Replacements in an antibody Fv designed against ribosomal protein uL23

The target was large ribosomal subunit protein uL23 from Syntrophus aciditrophicus.

Target sequence, whose residues carry no prefix: MTELHQIVKRMLVTEKSTLEKDEKNKYYFEVDRRANKIEIRKAVERLLKVTVDDVHVINIKGKKKRTGRIIGKRRDWKKAVVTLAQGNTIDIYHGV

Starting Fv, numbered sequentially along the heavy (H:) and light (L:) chains: VH: EVKLQQSGAELARPGTSVKLSCKASGYIFNISAMQWIKQRPGQGLEWIGAVVPYKGKTRFSQKFKGKATLTADKSSSTAYMQLSSLSSEDSAVYFCARQALSTGKEKKYIFDYWGQGTSVTVSA VL: DIVMTQSQKFMSTSIGDRVSITCKASQNVDGQVAWYQQKPGQSPKLLIYSATKRHTGVPDRFIGSESGTDFTLTISNMQSEDLADYFCQQANRYPSAFGAGTKLELK

Modelled complex:
């Protein structure tokens, strides 16, 4: 069984995602690139103990990266936009 | 399952520094603040401070400002506490603890998972 | 800063008894008090949050209550495994604070 935190890796927090969190209760995550919407919903609901209304996934191409004389490509990754049910939020500010 | 694995015991001389680690697994590291708590032998729990992994922001008990430095490495899911200018008063067990996940409108500053503790002994 | 006072450092009790451990907050904390159990050589374990709610897996005999700034952890029908140190915590805001702890001992 795939570990749930391997499906949902981290929350993505930007100025845009913060606005959508506040206005539309939408949260952005980096997820395993092989995970489907159903797996992502289950992982978010179990890991964060919230109710999910909707999951939307976006495949992101990795950017090229130069390290000295070697040119590599950063790995492709998957972004999930997760809409939480009314009354469900995730607080990452912690009063800090 | 959530696990916080702390680094091994430290024996140090006065005036030196030590850096303790707390490796987290089983949850999404950047969504919970990591707490640090001191317990001297036979005494109670003292809150040292917290680090928020997302941006590395910290809060400290006034007593520990200048004594403790808190950092987090998101790529390894590891939190660190450095203690500087060690004295015998710093001999204690140090715990890391995860702040419980906040859901709904209620905020919780409670610690639902704790590391096993790291003993620091400062002696001449 | 908020101070949490546990005035009883030690309490003697017997198996099967009802035991109450008290904790007083120096300011209003909106019921945001947690209780932790710590056995020798172990890390603390969360028992109660929000003054009255039991954490997952905590036996029904652990009962949290509140009145204003006074908070109580009650153990109904004390068991041998309940012999431990108990700490209250102010969980309303930073900076966080713990009480000094209360140790339960057998008579």
């Amino acid at each position: 069984m795939t570990e749930l935190h391997q499906i949902v890796k981290r929350m993505l927090v930007t100025e845009k995602s913060t606005l959508e969190k506040d206005e539309k209760n939408k949260y952005y995550f980096e997820v395993d690139r092989r995970a489907n919407k159903i797996e992502i919903r289950k992982a978010v609901e179990r890991l964060l103990k919230v109710t999910v209304d909707d999951v939307h996934v976006i495949n992101i191409k990795g950017k090229k990266k130069r390290t000295g004389r070697i040119i590599g490509k950063r790995r492709d990754w998957k972004k999930a936009v997760v809409t939480l049910a009314q009354g469900n939020t995730i607080d990452i500010y912690h009063g800090v | 399952e959530v696990k916080l694995q702390q680094s091994g015991a430290e024996l140090a001389r006065p005036g030196t520094s030590v850096k303790l680690s707390c490796k987290a697994s089983g949850y999404i590291f950047n969504i919970s603040a990591m707490q640090w708590i001191k317990q001297r032998p036979g005494q109670g729990l003292e809150w040292i401070g917290a680090v928020v992994p997302y941006k590395g922001k910290t809060r400290f008990s006034q007593k520990f400002k200048g004594k403790a430095t808190l950092t987090a490495d998101k790529s390894s899911s590891t939190a660190y506490m450095q203690l500087s200018s060690l004295s015998s008063e710093d001999s204690a067990v140090y715990f890391c603890a995860r702040q419980a996940l906040s859901t709904g409108k209620e905020k919780k500053y409670i610690f639902d998972y704790w590391g096993q503790g790291t003993s620091v002994t400062v002696s001449a | 800063d908020i101070v949490m006072t546990q005035s009883q450092k030690f309490m003697s009790t017997s198996i099967g008894d009802r035991v109450s451990i008290t904790c007083k907050a120096s300011q209003n904390v909106d019921g945001q008090v947690a209780w932790y159990q710590q056995k020798p050589g172990q890390s603390p374990k969360l028992l109660i949050y929000s003054a009255t709610k039991r954490h997952t897996g905590v036996p029904d005999r652990f009962i949290g209550s509140e009145s204003g700034t006074d908070f109580t952890l009650t153990i109904s029908n004390m068991q041998s495994e309940d012999l431990a140190d108990y700490f209250c915590q102010q969980a309303n805001r930073y900076p966080s604070a713990f009480g000094a702890g209360t140790k339960l001992e057998l008579k």

All structures and outcomes here came from computational prediction rather than measurement, and real binding may differ.

1. We begin with H:Ile28→Arg, in CDR-H1. The isoleucine lay against Val8, Arg10, Leu47 and Leu48 of the target. This mutant was a far poorer predicted binder than the parent sequence and was dropped. It could not be placed on the target with any confidence, so there were no new contacts to inspect. A mostly hydrophobic patch that already had an arginine at its edge was probably a bad place for another positive charge.

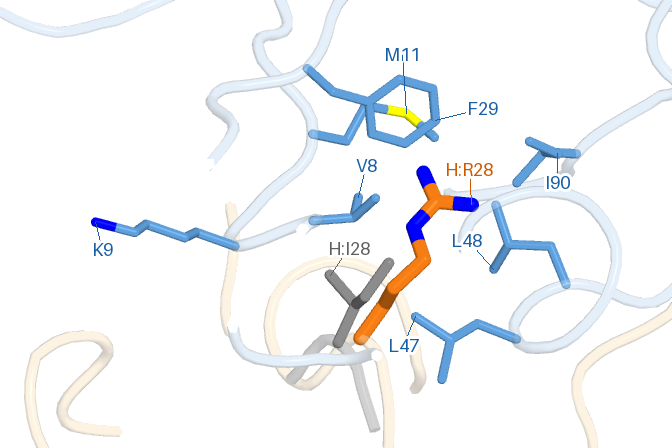
H:Ile28→Arg laid onto the parent's pose near target Val8, Leu47 and Leu48, with the old side chain gray, the new one orange and target residues blue. The close-ups each come from a single predicted structure, whose polar contacts are dashed; the discussion ignores those that don't recur across predictions.

2. H:Ala33→Ser added a hydroxyl in the same loop, where the alanine touched the target's His94 and hydrogen-bonded to it through the backbone. Predicted binding was about the same, and the parent sequence stayed. Serine still touched His94, although the hydrogen bond was gone. Apparently neither that bond nor the added hydroxyl mattered much.

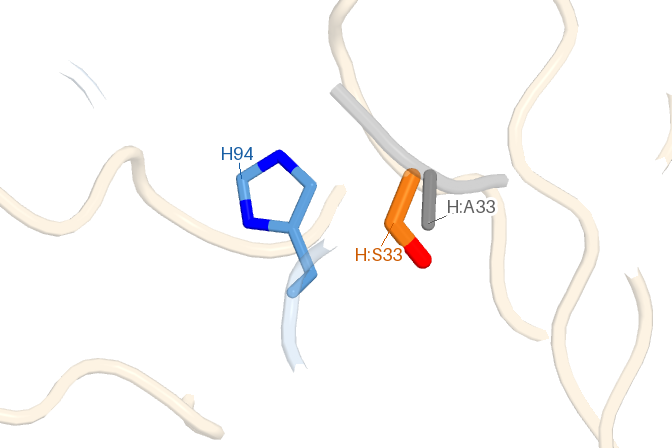
H:Ala33→Ser beside target His94.

3. In CDR-H2, H:Tyr54→Leu replaced an aromatic side chain that rested on the target's Val13. The replacement was expected to leave affinity essentially unchanged and was not kept. Leucine held on to Val13 and also reached Ile92. In this parent sequence, either side chain seemed able to cover the nonpolar surface there.

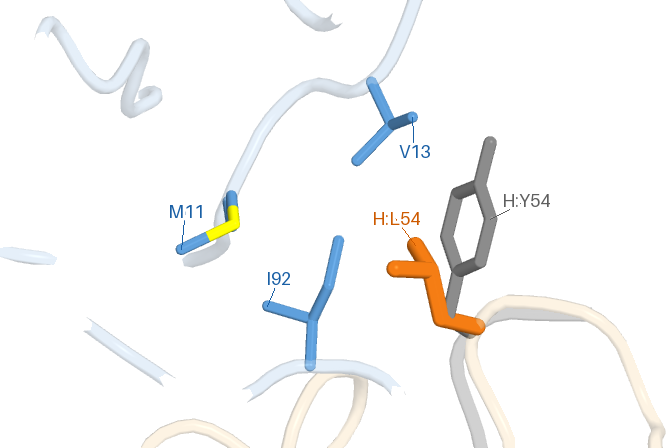
H:Tyr54→Leu with target Met11, Val13 and Ile92.

4. H:Tyr27→Asn altered a CDR-H1 residue that only grazed His5, in a helix of the target. The mutant was about as good a predicted binder as the parent sequence, which was retained. Asparagine found no lasting partner, while H:Tyr109, over in CDR-H3, picked up a contact with the target's Gly95. The tyrosine at H:27 had presumably contributed little.

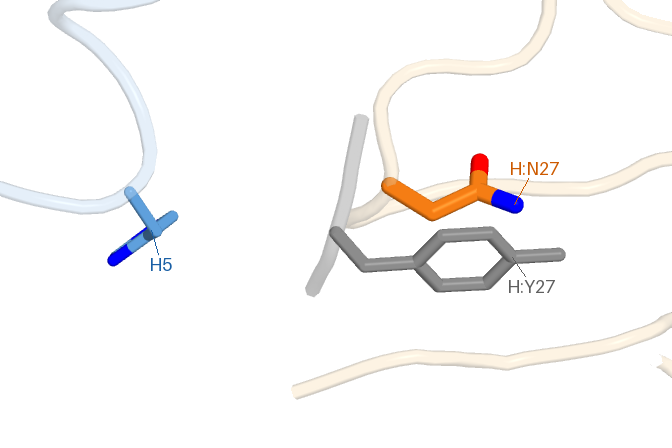
H:Tyr27→Asn near target His5.

5. Next came H:Gly104→Tyr in CDR-H3, where the glycine's backbone formed a hydrogen bond with the target's Thr89. There was no appreciable change in predicted binding, and the glycine stayed. The bond disappeared, and the tyrosine did not settle against the target. This suggested that the bond was dispensable and that the loop had room for a large side chain.

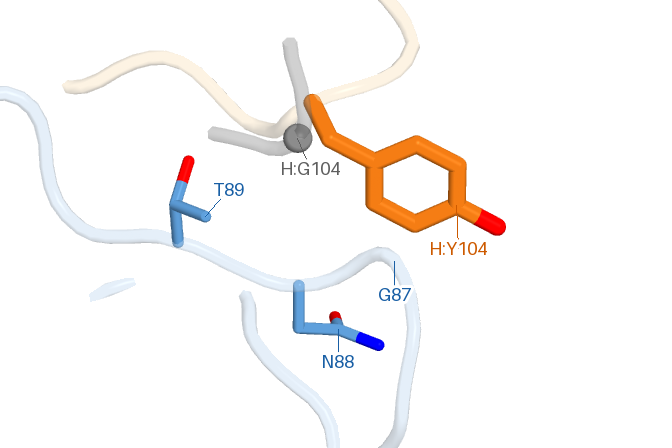
H:Gly104→Tyr near target Gly87, Asn88 and Thr89.

6. This mutant combined H:Ile31→Gln in CDR-H1 with L:Tyr94→Phe in CDR-L3. The isoleucine touched the target's Met11, Leu48 and Ile92, and its backbone hydrogen-bonded to His94. The tyrosine lay against Gly95 and Val96, at the target's C-terminus. Together they were expected to make little difference to affinity, and neither was kept. Glutamine retained only Leu48, and phenylalanine shifted to the target's His94. Meanwhile, H:Pro53 gained contacts with Ile92 and His94, and H:Tyr54 moved from Val13 to Thr18. The new contacts may have offset the losses.

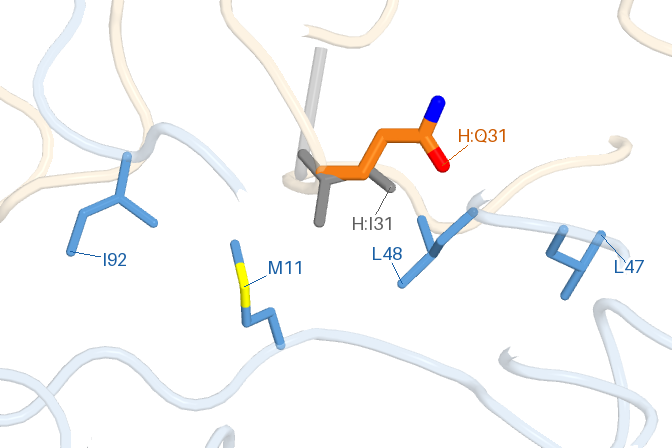
H:Ile31→Gln with target Met11, Leu47, Leu48 and Ile92.

7. H:Ser32→Asp in CDR-H1 was paired with H:Lys57→Arg in CDR-H2. The serine just brushed the target's His94, and the lysine leaned on Val96. The pair was predicted to diminish binding and was set aside. Aspartate remained in marginal contact with His94, and arginine added a hydrogen bond to the backbone of Val96, but H:Ile31 lost its contact with Ile92. A negative charge beside hydrophobic contacts may have unsettled CDR-H1, though the arginine could also have been responsible.

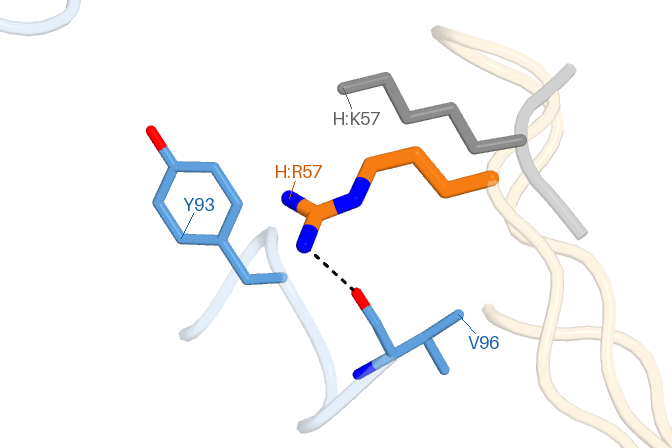
H:Lys57→Arg near target Tyr93 and Val96.

8. The next mutant carried H:Ile28→Leu and H:Gly104→Ile. The old residues supplied, respectively, the contacts with the target's Val8, Arg10, Leu47 and Leu48, and the backbone hydrogen bond to Thr89. It was a poorer predicted binder, so the parent sequence stood. H:Leu28 exchanged Leu47 for Phe29, H:Ile104 lost the bond and met Asp91, and H:Thr103 came away from the target's Val50. Leucine may have fitted the patch less well, or a β-branched residue may have strained CDR-H3 in a way that tyrosine had not. The two effects could not be separated.

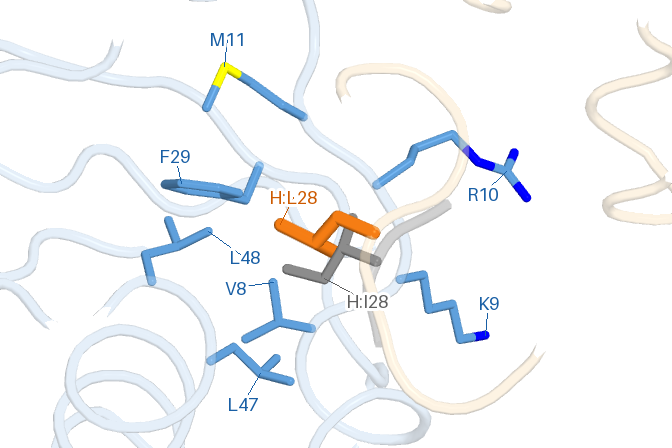
H:Ile28→Leu among target Val8, Arg10, Phe29, Leu47 and Leu48.

9. H:Val52→Tyr enlarged a CDR-H2 residue that sat against the target's His94 and Val96. This replacement was expected to reduce affinity and was not carried forward. Tyrosine kept both contacts and hydrogen-bonded to the backbone of His94. H:Tyr109 also gained bonds to the backbones of His94 and Gly95, and H:Tyr54 reached Tyr93. However, H:Ile31 lost its backbone bond to His94, H:Ala33 lost its packing against that residue, and L:Tyr94 left Val96. The bulky ring probably shifted the target's tail, and the extra hydrogen bonds did not appear to repay the disturbance.

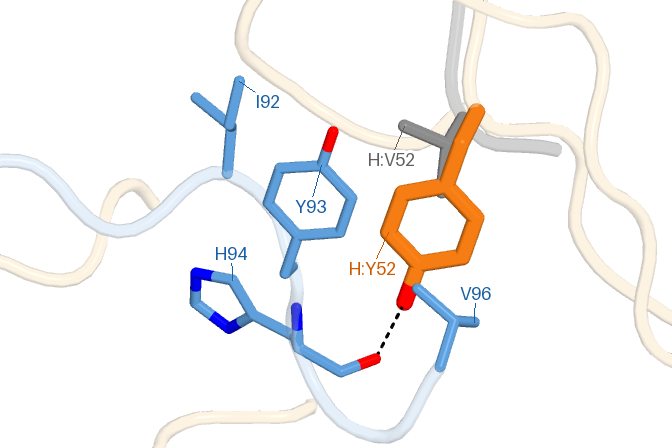
H:Val52→Tyr with target Ile92, Tyr93, His94 and Val96.

10. Two replacements were made in CDR-H3, H:Ser102→Gln and H:Lys107→Arg. The serine lightly touched the target's Thr89, Ile90 and Asp91, while the lysine had no consistent partner. Predicted affinity hardly moved, and the parent sequence remained. Glutamine lay against Asp91, with a hydrogen bond between their backbones, and arginine stayed out of steady contact. Such a bond needs no particular side chain, which may be why the glutamine offered little.

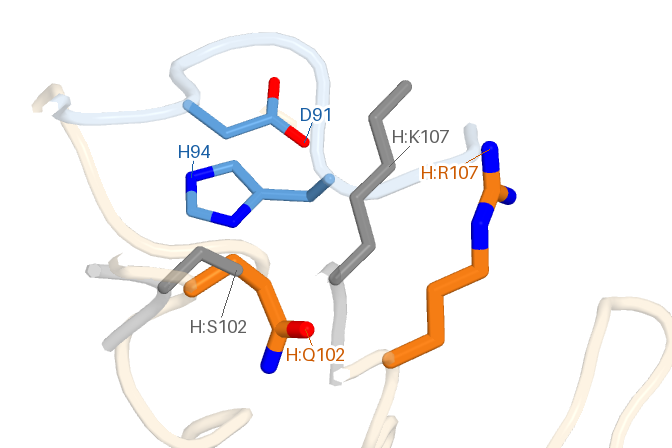
H:Ser102→Gln and H:Lys107→Arg, shown with target Asp91 and His94.

11. H:Ala33→Leu and H:Val52→Leu were introduced together. Both old residues touched the target's His94, with the alanine also forming its backbone hydrogen bond and the valine also reaching Val96. This mutant was a better predicted binder and became the parent sequence. Each leucine packed against His94, but the hydrogen bond and the Val96 contact were lost. H:Leu101 also let go of the target's Leu48, and L:Tyr94 of Gly95 and Val96. Two moderately larger aliphatic side chains may have enclosed the histidine more snugly, making up for those losses. Neither was tried alone, so the credit belonged to the pair.

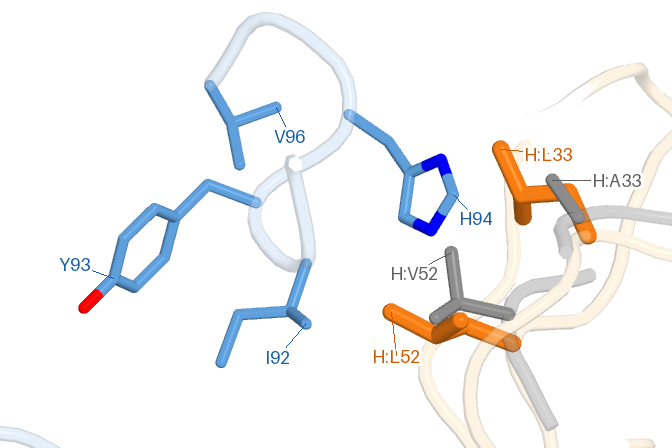
H:Val52→Leu and H:Ala33→Leu with target Ile92, Tyr93, His94 and Val96.

12. On that background came H:Asn30→Ser and H:Leu52→Asp. The CDR-H1 asparagine lay along the target's Arg10 and hydrogen-bonded to the backbone of Met11, while the leucine touched His94. The combination was predicted to diminish binding severely and was discarded. No reliable arrangement of the complex emerged. Serine may have been too short to reach the Met11 backbone, and aspartate would have put a charge where nonpolar packing had served. Either or both could have caused the collapse.

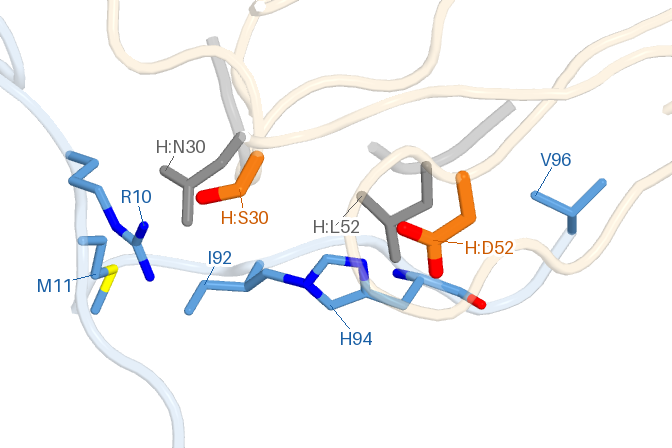
H:Leu52→Asp and H:Asn30→Ser with target Arg10, Met11, Ile92, His94 and Val96.

13. L:Ala91→Ser changed a CDR-L3 residue that made no stable contact with the target. The replacement was expected to enhance affinity, and it joined the two leucines in the parent sequence. Serine did not engage the target either, so the contacts left the result unexplained. An indirect effect on the neighboring loops was possible.

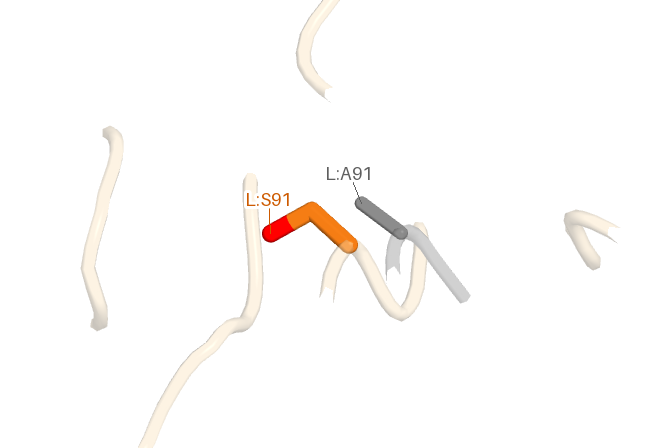
L:Ala91→Ser, with no target residue close enough to be drawn.

14. H:Tyr54→Leu was then revisited. In the current parent sequence, the tyrosine touched the target's Val13 and Ile92 and hydrogen-bonded to the backbone of Ile92. This time the mutant was a poorer predicted binder, and the tyrosine stayed. Leucine kept only Val13. In the third mutant, the same replacement had gained Ile92 with no hydrogen bond to lose, whereas here it gave up both. Its effect therefore seemed to depend on how the rest of the Fv held the target.

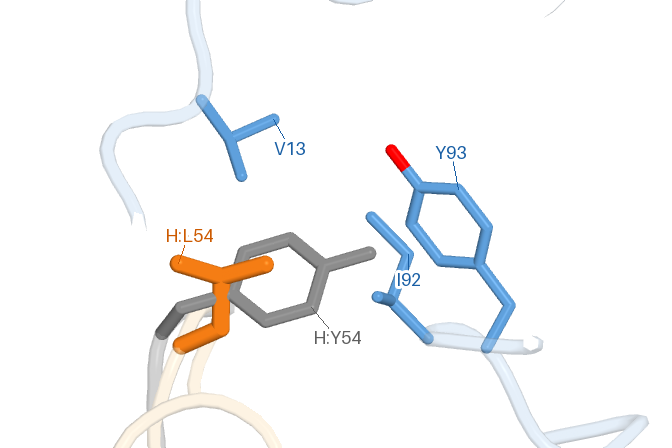
H:Tyr54→Leu with target Val13, Ile92 and Tyr93.

15. H:Ser32→Tyr placed an aromatic ring at the CDR-H1 position where serine only skimmed the target's His94. It was predicted to boost binding and was adopted. Tyrosine packed against the target's Leu48, and H:Ile28 gained a contact with Leu47. The ring probably extended the hydrophobic cover over these helical leucines, something the small, charged aspartate tried there earlier could not have done.

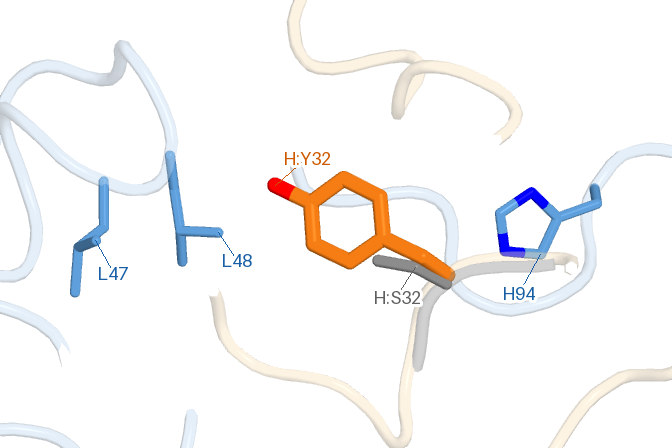
H:Ser32→Tyr with target Leu47, Leu48 and His94.

The best design overall carried H:Ser32→Tyr, H:Ala33→Leu, H:Val52→Leu and L:Ala91→Ser. It was a far better predicted binder than the starting Fv, and its interface was modelled with confidence.

Final sequence: VH: EVKLQQSGAELARPGTSVKLSCKASGYIFNIYLMQWIKQRPGQGLEWIGAVLPYKGKTRFSQKFKGKATLTADKSSSTAYMQLSSLSSEDSAVYFCARQALSTGKEKKYIFDYWGQGTSVTVSA VL: DIVMTQSQKFMSTSIGDRVSITCKASQNVDGQVAWYQQKPGQSPKLLIYSATKRHTGVPDRFIGSESGTDFTLTISNMQSEDLADYFCQQSNRYPSAFGAGTKLELK

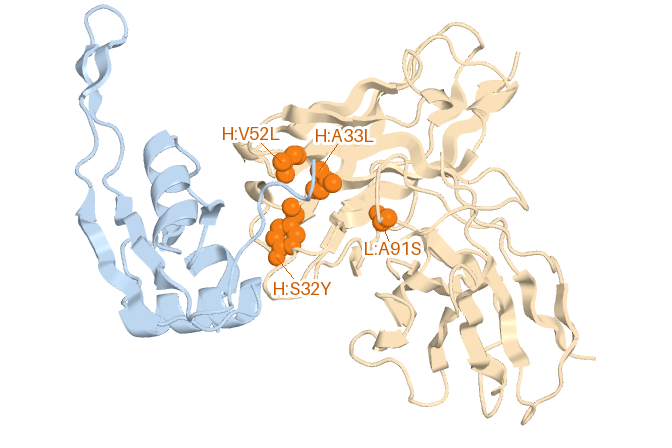
The whole final complex, with the target pale blue, the binder pale orange and the side chains that differ from the start as orange spheres.

So what did this target want? The predictions favored a mainly hydrophobic heavy-chain surface covering two regions. At the first, H:Ile28 met the target's Val8, Arg10, Phe29, Leu47 and Leu48, with an aromatic side chain at H:32 adding cover over Leu48. Beside them, H:Asn30 provided a polar link to the Met11 backbone. At the second, the target's C-terminal tail, the predictions favored medium-sized aliphatic residues at H:33 and H:52 together against His94. Once those and L:Ser91 were present, tyrosine was preferred at H:54, where it touched Val13 and bonded to the Ile92 backbone. H:Ile31 spanned the two regions, although glutamine was tolerated there in a double mutant.

The predictions argued against arginine at H:28 and a bulky ring at H:52. With less certainty, because they came in pairs, they also disfavored aspartate at H:32 or H:52, leucine at H:28 and shortening H:Asn30. Replacements at H:27 and in CDR-H3 brought no predicted gain. Overall, well-fitted nonpolar packing around the target's Leu48 and His94 appeared to count for more than additional hydrogen bonds.